Designing a nanobody against a head-tail connector protein

The site on this Hymenobacter head-tail connector protein poses a problem of mixed chemistry. Small and aliphatic side chains on its helices lie beside a proline-containing loop and several charged groups, so a binder must cover nonpolar surface without stranding polar atoms away from water.

The target sequence, which may be one domain of the protein, is: MPLPITLADAKAQCRIPDRDTAEDALLQSYLVVAGAVFEKLSKRSFDATGDEALTAGELAIAGQWLLLMVAHLYDTRQPVITDVRAVSVEVPKTLDFLMDLIRVPSL

The starting binder, a nanobody of 112 residues, is: EVQLVESGGGLVQAGGSLRLSCVASGISLAFKPLAWYRQPPGNERDWVATIRFLSTDYADSVKGRFTVSRDNAKNTLYLQMNSLEPEDTATYYCWDEYNKIWGQGTLVTVSS

Folding the sequences together gives this model.
């Protein structure tokens, strides 16, 4: 599954210096998960060709969505120690907004 | 058909400049991780520069002299090469990391 963002982009988004490789495997796993979640929610595929391929504009939006999703996963990676208030963590509404721009309802 | 076609190579004197182009057909280059590589005569293919979603990066040997860019409207990746040295003599290739596609290459010869 090709992605418009790289591990280097994910590290930049999370403000991790390039030379700090301690969490590269973790961030790479988040990229894979974020890509899979994007395809499931959007009903779109990064591998698609021809008429089904993401357009340049859609790929820009998908790239931004992936960066935000990886940052979200990175920020919440700790074992959840739940106070009821902590469980009500706000999910970034920007993710839903960006997904809605790409997901085309059919029928 | 999907292909990448480099152009802009040629013979240039040391200290000169060239701009290489890589035009894609059948695919879009916009917002994808792309790179330039070069293969000096009789040597292996070496990384030169990368353009990513958020950043660009360069090999130490070309920093400050070379600039990678893209024009989404023309579906084209560029490499601006300034202050060329004889050691820059090579065949230059564009690489689309998203689609895993190489261009065919363009020869740059830098003479003393």
């Amino acid at each position: 599954m090709p992605l418009p963002i790289t591990l280097a982009d994910a590290k930049a988004q999370c403000r991790i210096p390039d030379r700090d490789t301690a969490e590269d495997a973790l961030l790479q796993s988040y990229l894979v998960v974020a890509g899979a979640v994007f395809e499931k929610l959007s009903k779109r595929s990064f591998d698609a060709t021809g008429d089904e391929a993401l357009t340049a504009g859609e790929l820009a939006i998908a790239g931004q969505w992936l960066l935000l999703m990886v940052a979200h996963l990175y920020d919440t990676r700790q074992p959840v120690i739940t106070d009821v208030r902590a469980v009500s963590v706000e999910v970034p509404k920007t993710l839903d907004f960006l997904m809605d721009l790409i997901r085309v309802p059919s029928l | 058909e999907v292909q990448l076609v480099e152009s802009g190579g040629g013979l240039v004197q040391a200290g000169g400049s060239l701009r290489l182009s890589c035009v894609a057909s059948g695919i879009s280059l916009a917002f994808k991780p792309l790179a330039w590589y070069r293969q000096p005569p009789g040597n292996e293919r070496d990384w030169v520069a990368t353009i990513r979603f958020l950043s660009t990066d360069y090999a130490d040997s070309v920093k400050g002299r070379f600039t990678v860019s893209r024009d989404n409207a023309k579906n084209t990746l560029y490499l601006q090469m300034n202050s060329l040295e004889p050691e820059d003599t090579a065949t230059y290739y564009c690489w689309d990391e998203y689609n895993k596609i190489w261009g065919q290459g363009t020869l740059v010869t830098v003479s003393s």

Residues are numbered sequentially along each chain, not by an antibody scheme. Nothing here has been measured: the structures and all effects on binding are computed predictions. Each variant is built from the current lead, initially the starting nanobody.

1. Two substitutions are made in the binder's CDR2, Arg52 to Met and Phe53 to Tyr. The arginine lies against target Thr6, Ala8 and Asp9, and the phenylalanine against target Pro4, Ile5, Ala60, Gly63 and Leu67. The variant is predicted to be much the weaker binder. Tyr53 gains hydrogen bonds to target Asp9, Ala60 and Gln64 but leaves Pro4, while Met52 loses Asp9. The new bonds apparently do not offset the cost, which cannot be assigned to either substitution alone.

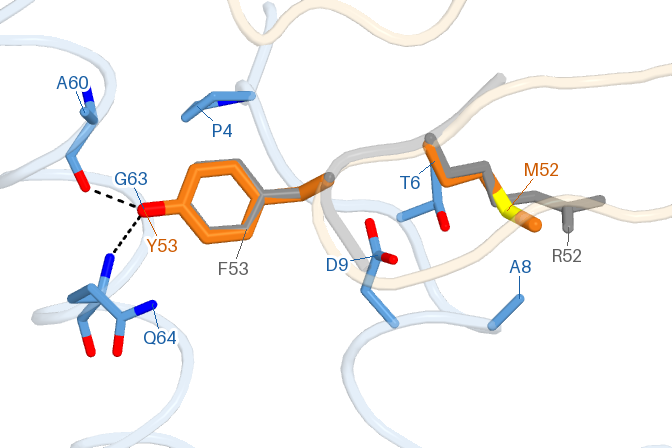
Arg52 to Met and Phe53 to Tyr, with old side chains gray, new ones orange, and target residues, including Pro4, Asp9, Ala60 and Gln64, blue. These views use one predicted model apiece and draw its polar contacts as dashes; the text follows the consensus of the predictions, so the two can differ.

2. Binder Arg52 to Tyr replaces only the side chain lying on target Thr6, Ala8 and Asp9. The substitution is computed to be highly unfavorable for binding. No reliable bound arrangement emerges; perhaps a rigid ring cannot fit where the flexible arginine does.

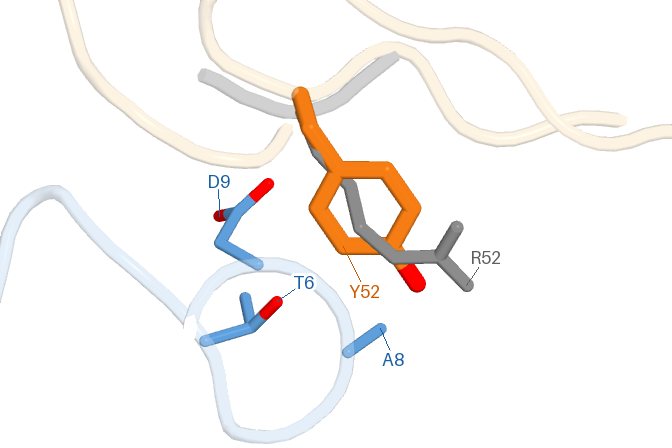
Arg52 to Tyr, laid onto the earlier design's pose beside target Thr6, Ala8 and Asp9.

3. In CDR1, Phe31 to Leu removes a ring resting on target Ala56 and Ala60. Modelled with the target, the variant seems a far weaker binder. Its placement is uncertain, but a flat ring may cover these small helical residues better than a branched chain.

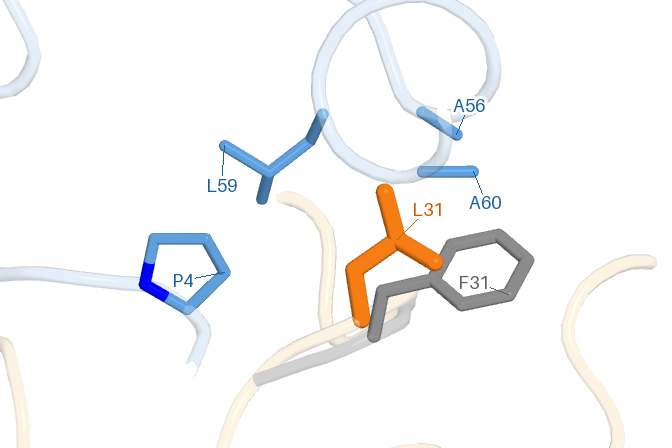
Phe31 to Leu, laid onto the earlier design's pose near target Pro4, Ala56, Leu59 and Ala60.

4. In CDR3, Tyr98 to Met replaces a residue that contacts target Pro2, Leu3 and Pro4 and hydrogen-bonds to the backbone of target Phe46. One would expect this variant to bind much more weakly than the current lead. The complex cannot be modelled with confidence. Methionine offers neither ring nor hydroxyl, and both losses may matter.

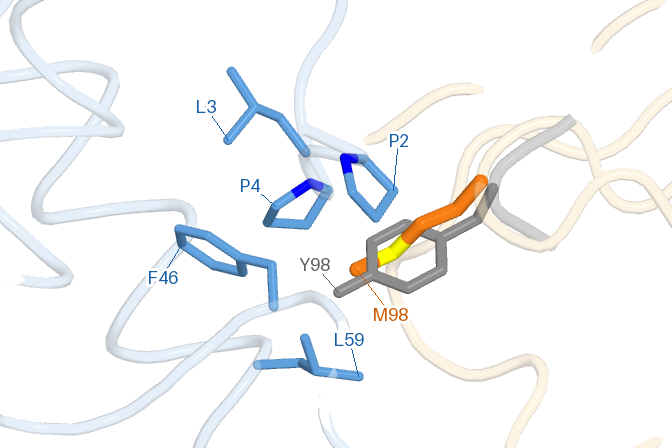
Tyr98 to Met, with target Pro2, Leu3, Pro4, Phe46 and Leu59.

5. In CDR2, Leu54 to His alters a residue that touches target Asp9 and Leu67 and hydrogen-bonds to that aspartate through its backbone. The substitution should, by prediction, make binding weaker. His54 only grazes target Asp9, Gln64 and Leu67, and the hydrogen bond is gone, suggesting that a polar ring sits poorly here.

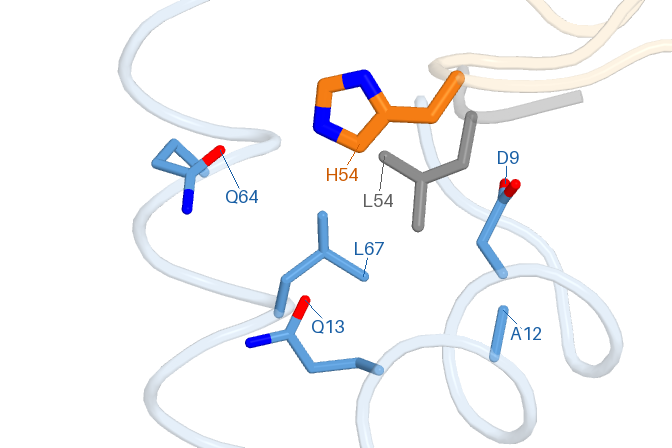
Leu54 to His, with target Asp9, Gln64 and Leu67.

6. Binder Leu54 to Met is combined with Tyr98 to His. The leucine meets target Asp9 and Leu67, and the tyrosine meets target Pro2 through Pro4 and Phe46. The modelled complex is likely far looser than that of the current lead. Neither new side chain can be placed reliably, and their effects cannot be separated.

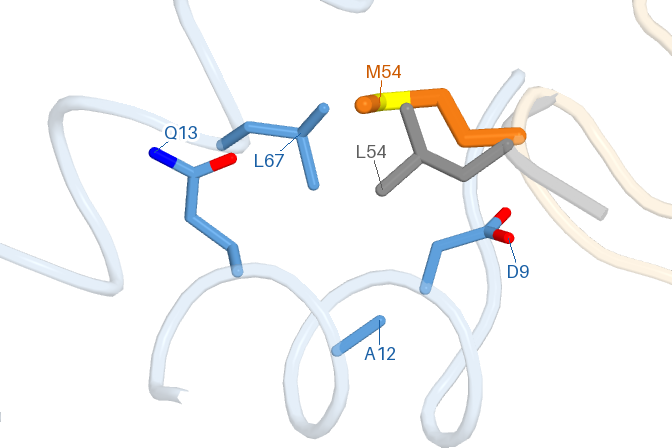
Leu54 to Met, with target Asp9, Ala12, Gln13 and Leu67.

7. Binder Tyr98 to Trp enlarges the ring that lies along target Pro2 through Pro4 and bonds to Phe46. This variant is predicted to be the weaker binder by a wide margin. With no dependable geometry the cause is conjectural, but the indole may be too bulky to take the phenol's place.

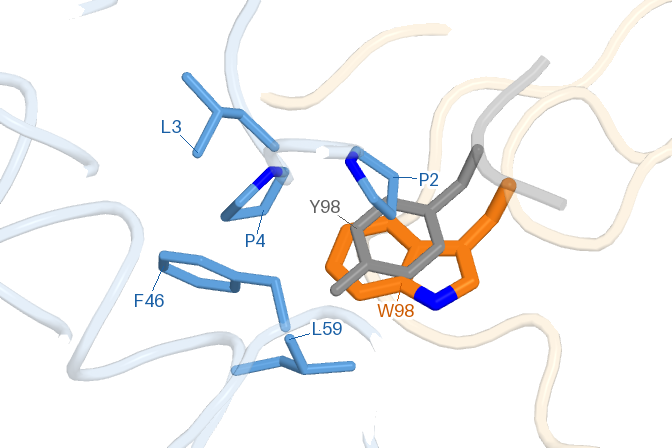
Tyr98 to Trp, with target Pro2, Leu3, Pro4, Phe46 and Leu59.

8. Binder Tyr98 to Phe removes just the hydroxyl from the residue contacting target Pro2 through Pro4 and Phe46. The change is computed to be unfavorable for binding. Phe98 touches all four residues but makes no hydrogen bond to the Phe46 backbone. That bond therefore seems useful, while the milder penalty than with methionine or tryptophan suggests that ring shape counts too.

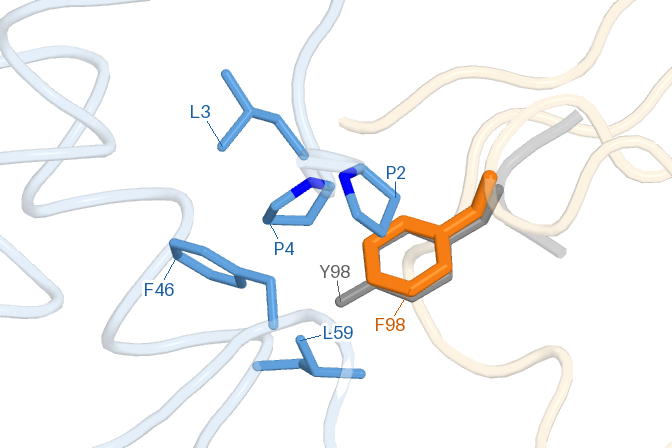
Tyr98 to Phe, with target Pro2, Leu3, Pro4, Phe46 and Leu59.

9. In CDR1, Ala30 to Met lengthens a side chain that touches target Ala56. In the modelled complex, the variant appears to bind far more weakly. No convincing placement is found, possibly because there is little room beyond a methyl group.

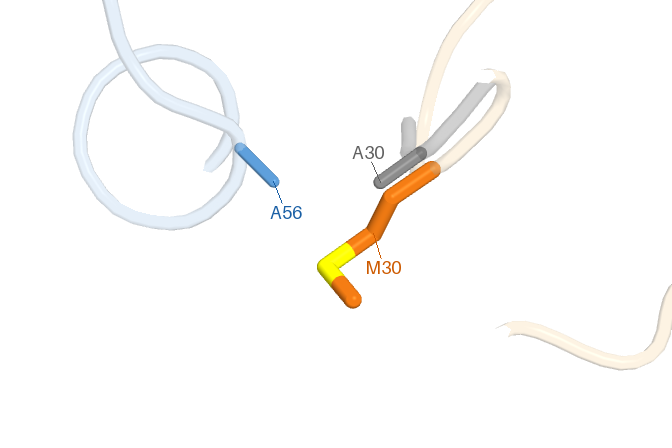
Ala30 to Met, beside target Ala56.

10. Binder Phe31 to His puts a smaller, more polar ring in place of the one covering target Ala56 and Ala60. One would expect tighter binding, and the variant becomes the current lead. His31 keeps both contacts, and binder Tyr98 now reaches target Leu59. Unlike leucine, histidine preserves a flat face, and its smaller size may let the neighboring loop settle closer.

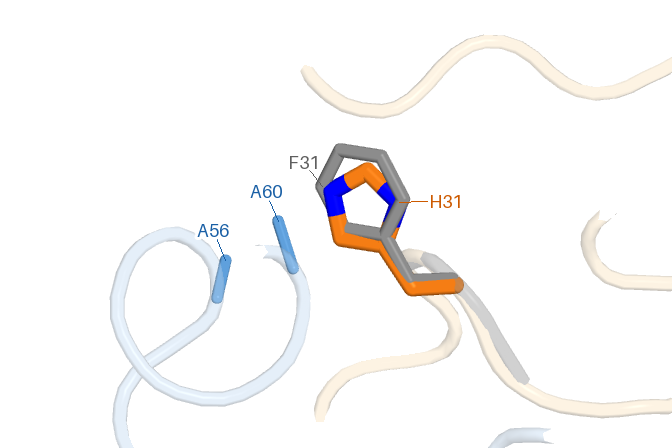
Phe31 to His, with target Ala56 and Ala60.

11. Binder Leu54 to Tyr introduces an aromatic ring where leucine contacts target Asp9 and Leu67. Adding it is predicted to make binding much weaker. The bound geometry is unresolved, but together with the histidine result this suggests that position 54 accommodates rings poorly.

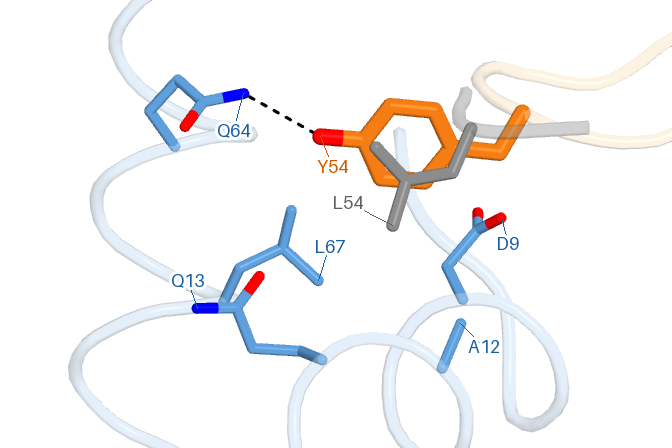
Leu54 to Tyr, with target Asp9, Gln64 and Leu67.

12. In CDR2, Ser55 to Thr adds a methyl group to a residue that only brushes target Asp9. The computed complex is likely tighter, and Thr55 joins His31 in the current lead. Thr55 hydrogen-bonds to the aspartate through both backbone and side chain. Its branching probably restricts local motion and holds these donors toward the carboxylate.

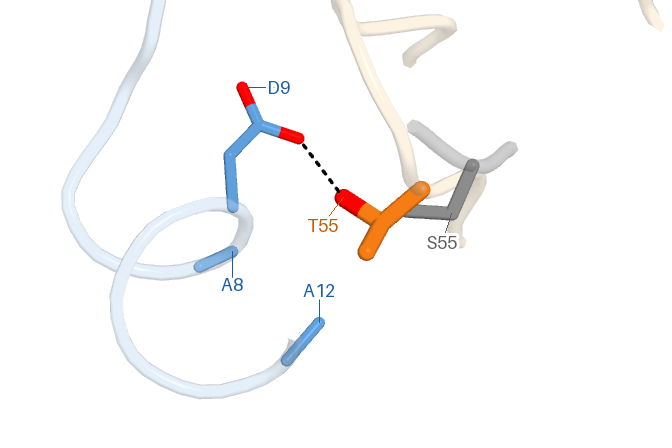
Ser55 to Thr, with target Ala8, Asp9 and Ala12.

13. Binder Phe53 to Trp is paired with Tyr98 to Val. In the current lead, Phe53 sits among target Pro4, Ile5, Ala60, Gly63, Gln64 and Leu67, its backbone bonded to Asp9, while Tyr98 contacts target Pro2 through Pro4, Phe46 and Leu59. The variant is predicted to be much the weaker binder. It yields no trustworthy structure, and either substitution, or both, could be responsible.

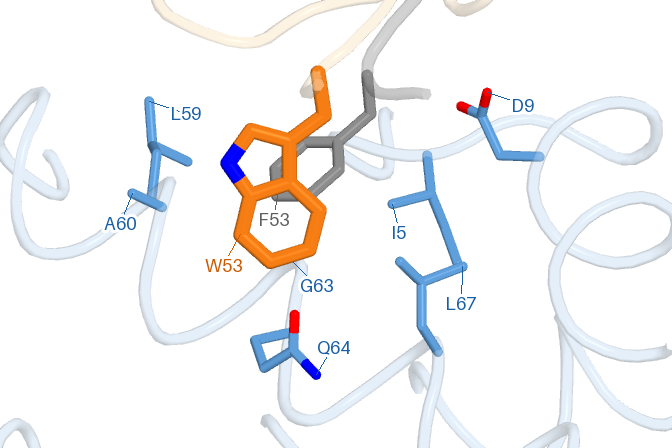
Phe53 to Trp, with target Ile5, Asp9, Ala60, Gly63, Gln64 and Leu67.

14. Binder Arg52 to Gly deletes the side chain covering target Thr6, Ala8 and Asp9. The substitution is computed to be roughly neutral for binding, and the current lead stands. Gly52 scarcely reaches Asp9; binder Phe53 loses target Pro4, while binder His31 gains target Leu59. Arginine thus appears dispensable, so the earlier penalty for tyrosine at this position more likely reflects poor fit than lost charge.

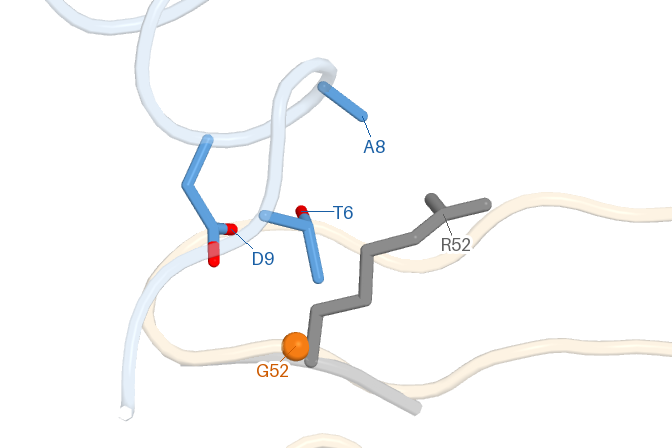
Arg52 to Gly, with target Thr6, Ala8 and Asp9.

15. Binder Phe53 to Ile replaces the ring lodged between target Pro4 and Ile5 and the helix bearing Ala60, Gly63, Gln64 and Leu67. One would expect far weaker binding. The variant has no well-defined position on the target. A shorter, branched chain probably cannot fill the space over the glycine as a phenyl ring does.

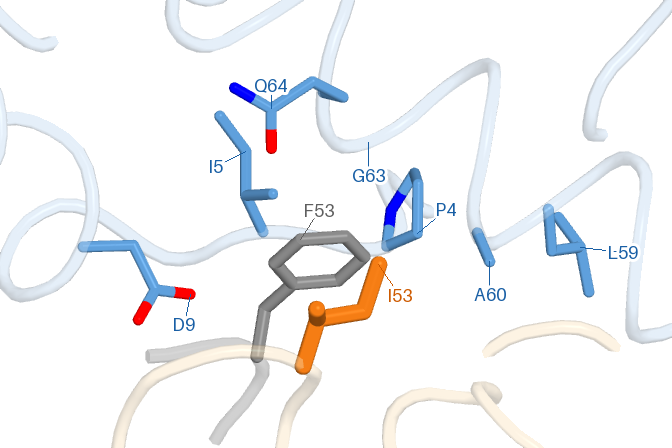
Phe53 to Ile, with target Pro4, Ile5, Ala60, Gly63 and Gln64.

16. Binder Tyr98 to Val, now alone, shortens the residue spanning target Pro2 through Pro4, Phe46 and Leu59. This is expected to make binding much weaker. Val98 retains only Pro2, and binder Lys32 and Pro33 lose target Leu59 and Pro4, respectively. New contacts from binder Ala30 to target Ala56 and binder His31 to target Leu59 seemingly cannot replace the tyrosine's reach.

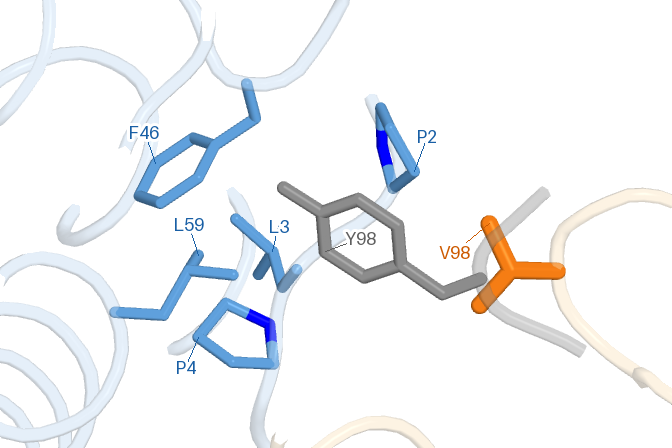
Tyr98 to Val, with target Pro2, Leu3, Pro4, Phe46 and Leu59.

17. Binder Arg52 to Gly is combined with Leu54 to Ile. The arginine contacts target Thr6, Ala8 and Asp9, and the leucine target Asp9 and Leu67. The modelled complex is likely tighter, and both substitutions enter the current lead. Ile54 keeps the leucine's contacts and backbone hydrogen bond, while Gly52 only skims the target. Binder His31 gains target Leu59 and binder Thr55 gains target Ala8, although binder Phe53 loses target Pro4 and binder Lys63 nears the similarly charged target Arg19. Since glycine alone is about neutral, isoleucine probably supplies the gain, perhaps by stiffening the loop, but it may need the glycine to do so.

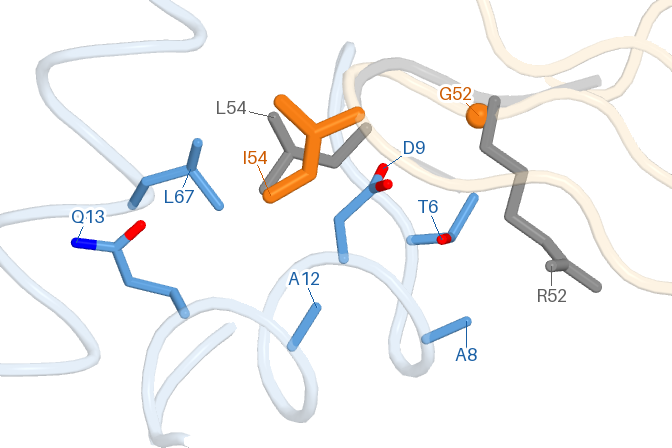
Arg52 to Gly and Leu54 to Ile, with target Thr6, Ala8, Asp9 and Leu67.

18. Binder Tyr98 to Val is made in this new background, where the tyrosine still contacts target Pro2 through Pro4, Phe46 and Leu59. The variant is predicted to be by far the weaker binder. Val98 again touches only Pro2, so the altered CDR2 apparently does not relieve the dependence on tyrosine.

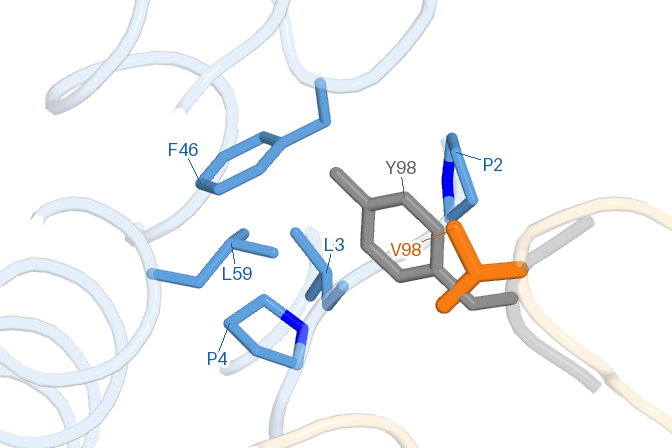
Tyr98 to Val, near target Pro2, Leu3, Pro4, Phe46 and Leu59.

The best design carries Phe31 to His, Arg52 to Gly, Leu54 to Ile and Ser55 to Thr. Its interface is modelled with confidence, and it is predicted to bind far better than the starting nanobody.

Its sequence is: EVQLVESGGGLVQAGGSLRLSCVASGISLAHKPLAWYRQPPGNERDWVATIGFITTDYADSVKGRFTVSRDNAKNTLYLQMNSLEPEDTATYYCWDEYNKIWGQGTLVTVSS

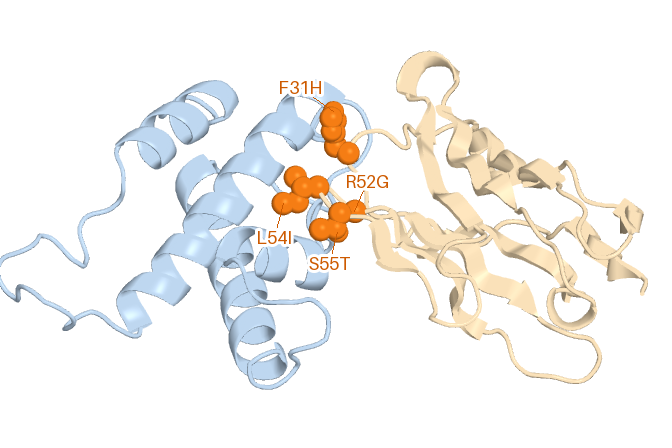
The whole final complex, with the target pale blue, the binder pale orange and side chains that differ from the start as orange spheres.

The predictions favor a binder with two aromatic anchors. Position 98 does best with tyrosine, whose ring covers the target's Pro2 to Pro4 loop and whose hydroxyl reaches the backbone of target Phe46. Position 53 does best with phenylalanine, set against the target helix around Gly63. Beside it, the backbones of binder residues 53 to 55 and the Thr55 hydroxyl converge on target Asp9. A branched aliphatic residue suits position 54, particularly isoleucine paired with Gly52, and a compact histidine ring suits position 31, over target Ala56 and Ala60.

The predictions disfavor replacing Tyr98, exchanging the rings at 31 or 53 for branched aliphatic chains, placing rings at 52 or 54, and lengthening Ala30 to methionine.